Student: How does an antibody grip a surface where positive and negative charges sit among aromatic rings, beside an acidic loop? That is the problem at this site on peptide methionine sulfoxide reductase from Flavobacteriaceae.

The target sequence is: MMLPYLNSIPEGFCKGFYNKTPYRITKQIFNKGKSGKIFAEASDGSDFISLNYYITKRGFLLKPCEMASEKVVHFLRNITLCNETLSRENHLQK

The starting antibody Fv is: VH: EVQLVESGGGLIQPGGSLRLSCVVSGFTVSSYAMSWIRQAPGKGLEWVSVIYSSGTTFYADSVKGRFTISRDSSQNTLYLQMNSLRAEDTAVYYCARLGVDGGAWGQGTLVTVSS VL: DIQMTQSPSPLSASVGDRVTITCQASQDVFGLLNWYQQKPGKAPKLLIHDADTLQAGVPSRFSGSGSGTDFTFTISSLQPEDIATYYCQQSHRMKRTFGGGTKVEIK

Folding the sequences together gives this model.
């Protein structure tokens, strides 16, 4: 169920909100979409998110970088992207 | 009011150690990523280290293994422990919150490493 | 580590001139590039974040542009108070890096 949340984040740089705090978010895609990296940092410097993900024949694998899986899952489920709110909502509805 | 005040700089011989302090007021030091940045006399800015709210740390390659960033939330103070000092470490050392919202810098403290 | 290369350094210009400083990153930093101003004896001051967004209170003669690896900082009409050294800084990775700086002087 995490893949729709990941797919709603555009490749490259975007901005969003998490816990009422602005975040700067980057998404890099590798291996023809079979893997990627998300890095996000709060604009006030209060926190950061770093994770890799992989789409394998056994399924989806989420690999947080130096943080708990629960932290990155909560972030991905609860961000609101600037200027992309409707597109993200449509992805999540699928 | 936000204020960051560095101290602990001075003259030290190569191979020596110093600990820099940065006393923070106006925000909780452990709630934000905190950084050390240095500037050699007449030279540019060089990022040195960061500690994130989680306690995760990162270092520039030039100082890794010699410098340790830390903090004490009860004193609201950021530290930089500098060991095995070299002449190339001579600089003004700034502590800073580098967030694009609410960022702030201290005035700097001078470290001189010379025989 | 991401290396940041600034040019020119130094730069001499007259009051009223358009001043342009460039910054090149060794890796893609997307739009996560900041510009700082440092006046002699002072700590650096953030002017522009995320390539093109002015900090509050920064005069509109300052602007920034670019993405990826190539970035530009512009002062549309140089004022005497703009004499300073300007630094780019990437914020894409936890290990920040600064450019070498561009000292702007009045000729």
């Amino acid at each position: 169920m995490m893949l729709p949340y990941l797919n709603s984040i555009p490749e490259g740089f975007c901005k969003g909100f998490y816990n009422k705090t602005p975040y700067r978010i980057t998404k890099q895609i590798f291996n023809k979409g079979k893997s990627g990296k998300i890095f996000a940092e709060a604009s006030d410097g209060s926190d950061f998110i770093s994770l890799n993900y992989y789409i394998t024949k056994r399924g989806f694998l989420l690999k947080p970088c130096e943080m708990a899986s629960e932290k990155v899952v909560h972030f991905l489920r609860n961000i609101t992207l600037c200027n992309e709110t409707l597109s993200r909502e449509n992805h999540l509805q699928k | 009011e936000v204020q960051l005040v560095e101290s602990g700089g001075g003259l030290i011989q190569p191979g020596g150690s110093l600990r820099l302090s940065c006393v923070v007021s106006g925000f909780t030091v452990s709630s934000y990523a905190m950084s050390w940045i240095r500037q050699a006399p007449g030279k540019g800015l060089e990022w040195v280290s960061v500690i994130y709210s989680s306690g995760t740390t990162f270092y520039a390659d030039s100082v890794k293994g010699r410098f340790t960033i830390s903090r004490d939330s009860s004193q609201n103070t950021l530290y930089l422990q500098m060991n095995s000092l070299r002449a190339e470490d001579t600089a003004v050392y700034y502590c800073a919150r580098l967030g694009v919202d609410g960022g702030a810098w201290g005035q700097g403290t001078l470290v001189t490493v010379s025989s | 580590d991401i290396q940041m290369t600034q040019s020119p350094s130094p730069l001499s210009a007259s009051v009223g001139d358009r001043v342009t400083i460039t910054c090149q990153a060794s890796q893609d930093v997307f739009g996560l590039l900041n510009w700082y101003q440092q006046k002699p004896g002072k700590a650096p001051k953030l002017l522009i974040h995320d390539a093109d967004t002015l900090q509050a209170g920064v005069p509109s003669r300052f602007s920034g542009s670019g993405s990826g690896t190539d970035f530009t900082f512009t002062i549309s009409s140089l004022q005497p108070e703009d004499i300073a050294t300007y630094y780019c800084q990437q914020s894409h990775r936890m290990k920040r890096t600064f450019g070498g700086g561009t000292k702007v002087e009045i000729k």

Tutor: Every structure and binding effect here is computed, not measured. Numbering runs sequentially along each chain, without an antibody scheme. Antibody residues are marked heavy or light; all others are the target's.

Student: The first trial is light S91D, in CDR-L3. What happens?

Tutor: Predicted binding is essentially unchanged, so serine stays. It only grazes R24, F39 and E41. Aspartate forms a salt bridge with R24 but sits near the negative E41, so attraction and repulsion may cancel.

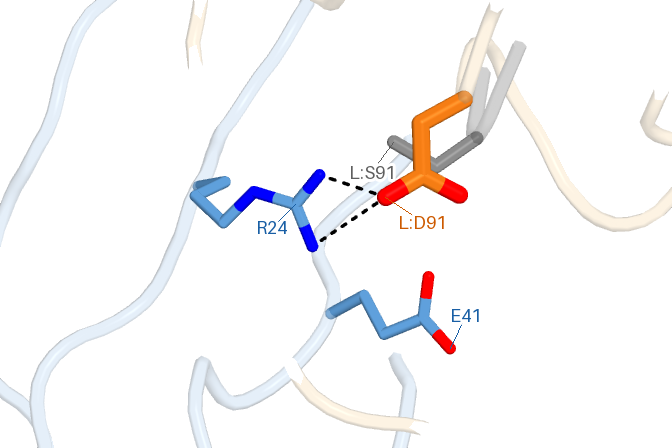
Light S91D beside target R24 and E41, with the old side chain gray, the new one orange and target residues blue. These views use one predicted model apiece and draw its polar contacts as dashes; only those that persist from model to model count as bonds in the text.

Student: And light S91G, at the same position?

Tutor: Computed binding holds level, and the mutation is not kept. Glycine retains just a glancing contact with E41, suggesting that the serine side chain contributes little in this design.

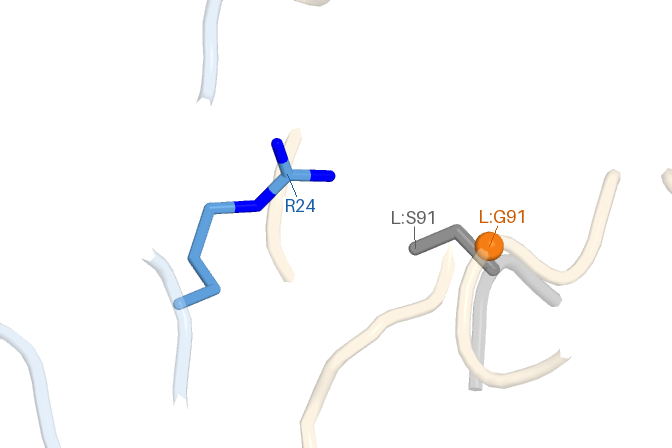
Light S91G with target R24.

Student: What about heavy S31N, in CDR-H1?

Tutor: Predicted binding stays about the same. Serine and asparagine both merely brush S46, so the starting design remains the current lead.

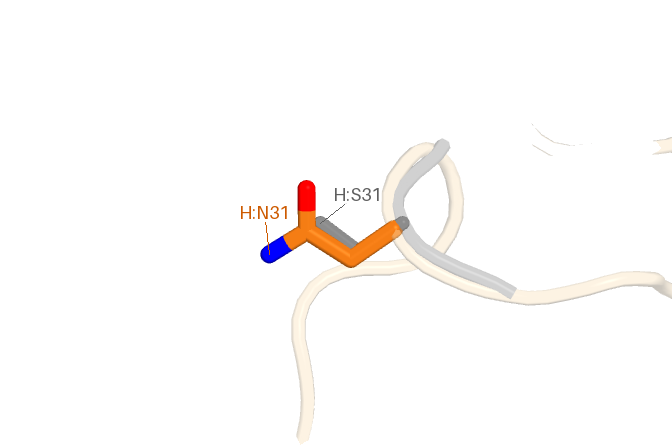
Heavy S31N, with no target residue near enough to draw.

Student: What does heavy V100T do in CDR-H3?

Tutor: It is predicted to diminish binding. Valine rests against R24 and S43, and its backbone hydrogen-bonds to that of S43. Threonine keeps that bond and adds another to the S43 backbone, but loses the packing, as does light D50 against R24. The extra bond apparently cannot replace nonpolar contact.

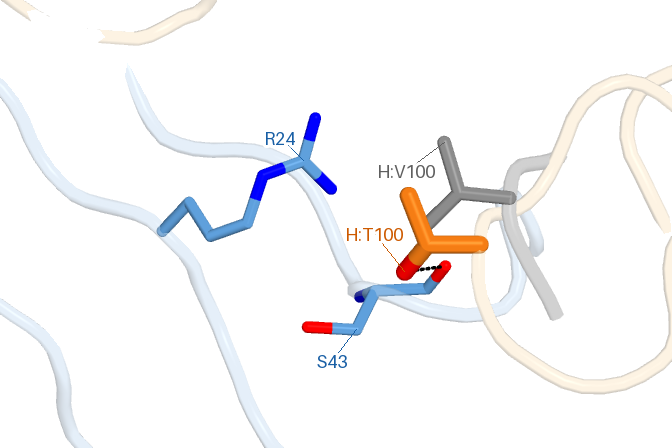
Heavy V100T with target R24 and S43.

Student: How does light F30T fare in CDR-L1?

Tutor: Computed binding is about level, and phenylalanine stays. Its ring touches G12, T26 and Q28. Threonine gives up Q28, and light H92 loses touch with T26, so those contacts seem dispensable.

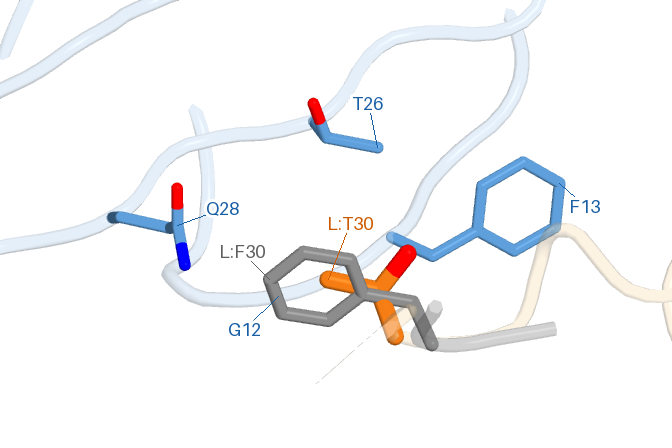
Light F30T with target G12, F13, T26 and Q28.

Student: And heavy V100H?

Tutor: This variant is predicted to bind more weakly. Histidine keeps the backbone bond to S43 but loses valine's packing on R24 and S43. Hydrogen bonds from heavy R97 to D44 and heavy D101 to S43 also disappear. Both replacements suggest that a compact, nonpolar side chain fits here.

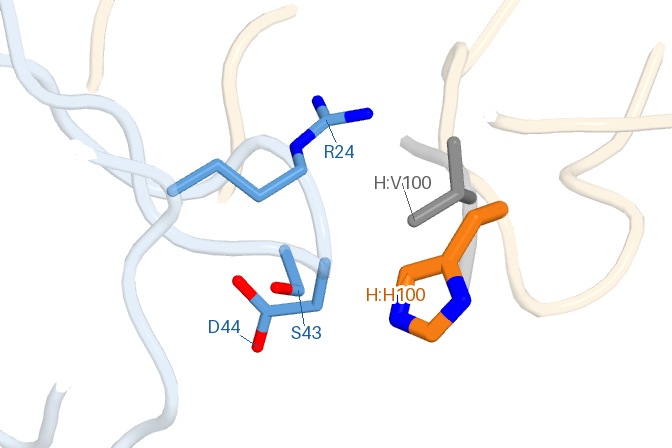
Heavy V100H with target R24, S43 and D44.

Student: What follows from light D50V, in CDR-L2?

Tutor: Computed binding goes down sharply. Aspartate lies against F13 and R24 and forms salt bridges with K15 and R24. With valine, the complex cannot be modelled reliably, so its contacts are unknown. Losing the partner of those positive charges is a likely cause.

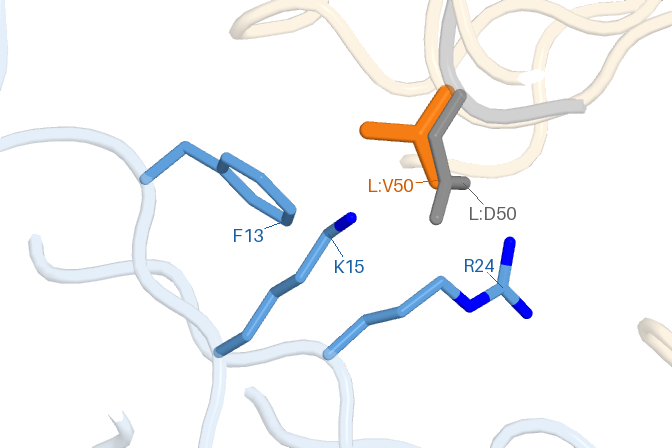
Light D50V with target F13, K15 and R24.

Student: What about heavy G99E, in CDR-H3?

Tutor: Predicted binding is reduced. Glycine skims S43, D44 and G45, whereas glutamate presses on D44 and approaches E41. Despite new packing elsewhere, heavy Y32 loses G45 and S46, and heavy R97 loses its bond to D44. Both bulk and negative charge may disturb this acidic patch.

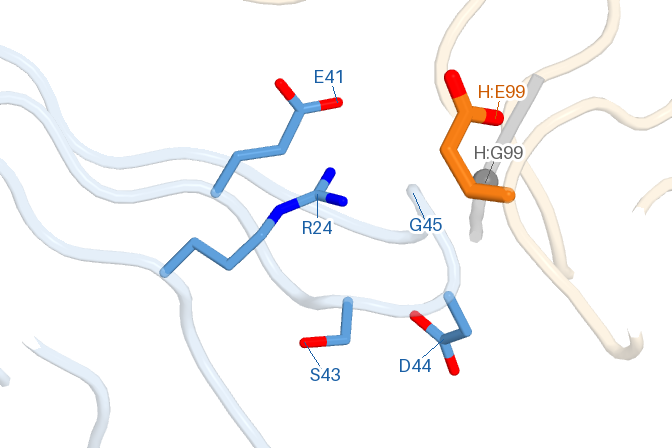
Heavy G99E with target R24, E41, S43, D44 and G45.

Student: The next trial is light L32P, in CDR-L1. How does it compare?

Tutor: It is predicted to boost binding and becomes the current lead. Leucine touches F13, R24 and T26; proline touches only F13, and light H92 loses T26. These contacts do not explain the gain. Proline restricts the backbone and might steady the loop.

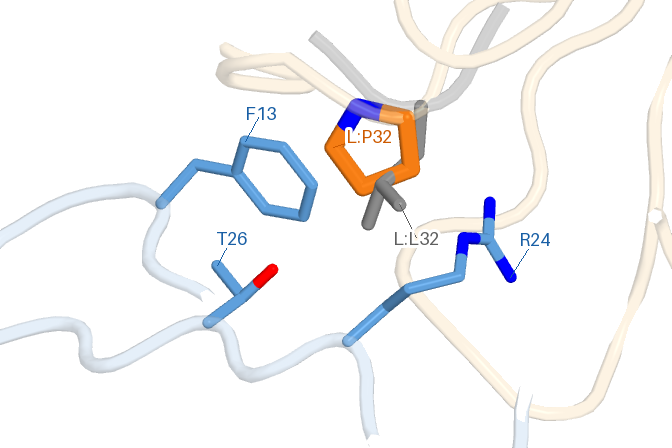
Light L32P with target F13, R24 and T26.

Student: What does light M94P do in CDR-L3?

Tutor: Computed binding goes up, so the current lead now carries both prolines. Methionine contacts F39 and F48, while proline keeps only F39. Again the contacts offer no explanation, and loop stiffening is only a possibility.

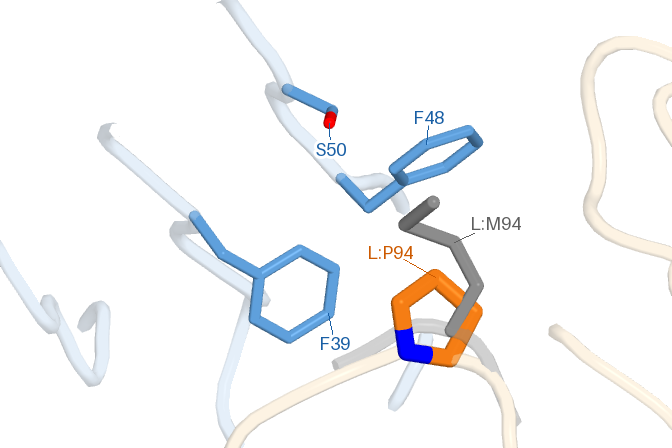
Light M94P with target F39, F48 and S50.

Student: And light S91D on this background?

Tutor: Now predicted binding is improved, and the mutation is carried forward. Here serine already hydrogen-bonds to R24, and aspartate turns that into a salt bridge, though it still lies near E41. Since the same mutation is neutral in the starting design, the prolines may position it more favorably.

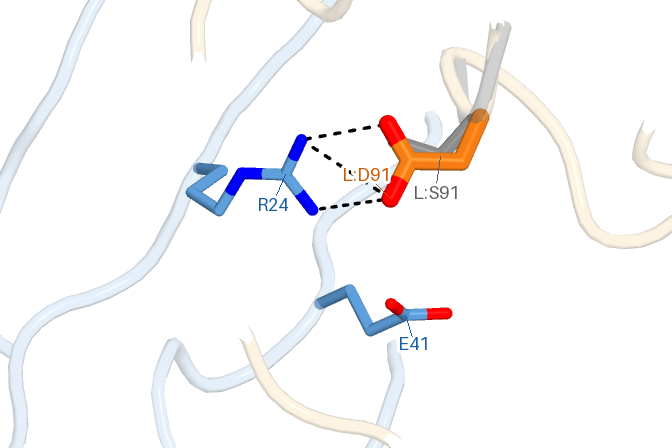
Light S91D with target R24 and E41.

Student: What happens with light D91K?

Tutor: Predicted binding is greatly reduced. Lysine lies against R24, replacing the salt bridge with neighboring positive charges, and heavy Y32 loses G45 and S46. This position seems to answer more to R24 than to E41.

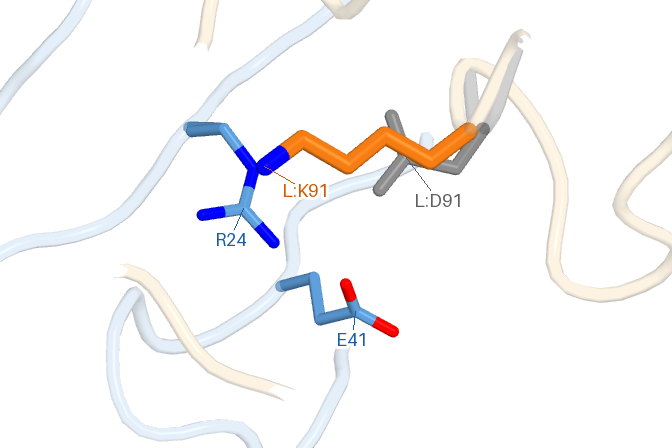
Light D91K with target R24 and E41.

Student: How about light P32Q?

Tutor: That design is predicted to bind far more weakly. Glutamine keeps the F13 contact and adds a hydrogen bond to T26, while heavy Y32 loses G45. The contacts hardly account for such a drop, but proline outperforming both leucine and glutamine fits a role for backbone shape.

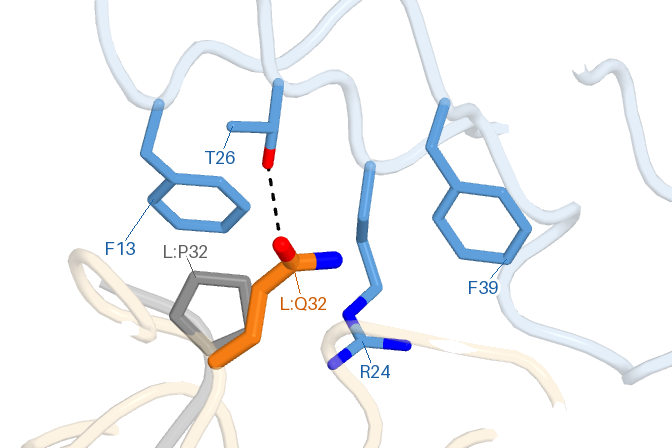
Light P32Q with target F13, R24, T26 and F39.

Student: And light D50E?

Tutor: Computed binding goes down steeply. Glutamate retains the K15 salt bridge and still touches R24, but loses the R24 salt bridge and the packing against F13 and K15. Heavy V100 also loses R24. Charge alone appears insufficient; aspartate's shorter reach probably matters.

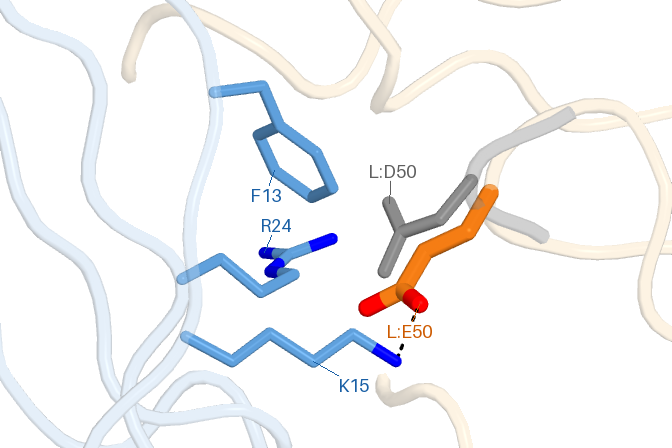
Light D50E with target F13, K15 and R24.

Student: What does heavy D101V do in CDR-H3?

Tutor: Predicted binding is effectively unchanged, and the current lead stands. Valine loses contact with D44 but keeps the packing and backbone hydrogen bond with S43. The backbone may matter more here than the side chain.

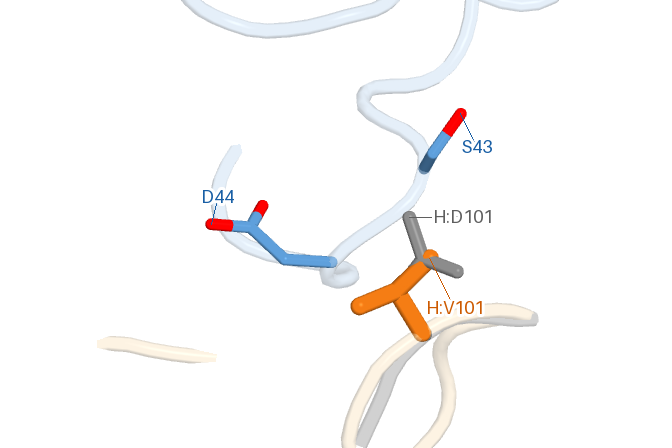
Heavy D101V with target S43 and D44.

Student: And heavy G99H?

Tutor: It is predicted to diminish binding greatly. Histidine leans on D44 and G45, which glycine scarcely reaches. With glutamate also unfavorable, this spot may lack room for a side chain or need glycine's backbone freedom.

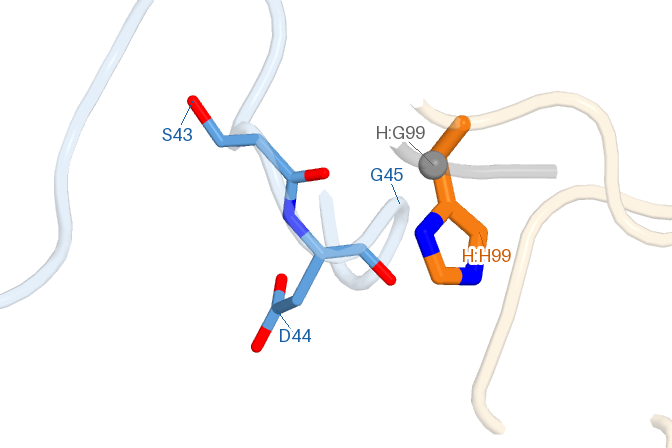
Heavy G99H with target S43, D44 and G45.

Student: Which design comes out best overall?

Tutor: The one carrying light L32P, light M94P and light S91D. It is predicted to bind far more tightly than the start, with a confidently modelled interface.

Its sequence is: VH: EVQLVESGGGLIQPGGSLRLSCVVSGFTVSSYAMSWIRQAPGKGLEWVSVIYSSGTTFYADSVKGRFTISRDSSQNTLYLQMNSLRAEDTAVYYCARLGVDGGAWGQGTLVTVSS VL: DIQMTQSPSPLSASVGDRVTITCQASQDVFGPLNWYQQKPGKAPKLLIHDADTLQAGVPSRFSGSGSGTDFTFTISSLQPEDIATYYCQQDHRPKRTFGGGTKVEIK

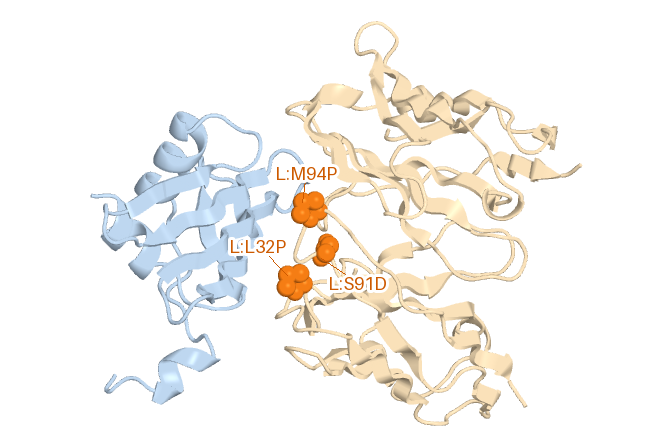
The final complex, with the target pale blue, the antibody pale orange and the mutated side chains as orange spheres.

Student: So what does this target want from a binder?

Tutor: The predictions favor well-placed aspartates facing its positive residues: light D50 bridging K15 and R24, and light D91 pairing with R24 once the prolines are present. They favor those prolines at light 32 and light 94, against F13 and F39, along with a compact, nonpolar valine at heavy 100 and glycine at heavy 99.

The modelled interface also holds the target's acidic loop through its backbone, using heavy A33, heavy S53, heavy V100 and heavy D101. Heavy Y52 and light R96 engage E41, though no trial tests either. Light 30, heavy 31 and heavy 101 tolerate the replacements tried.

The predictions argue against removing or lengthening the acid at light 50, a positive charge at light 91, glutamine at light 32, polar replacements at heavy 100 and bulk at heavy 99, even when the change adds a hydrogen bond or a new contact.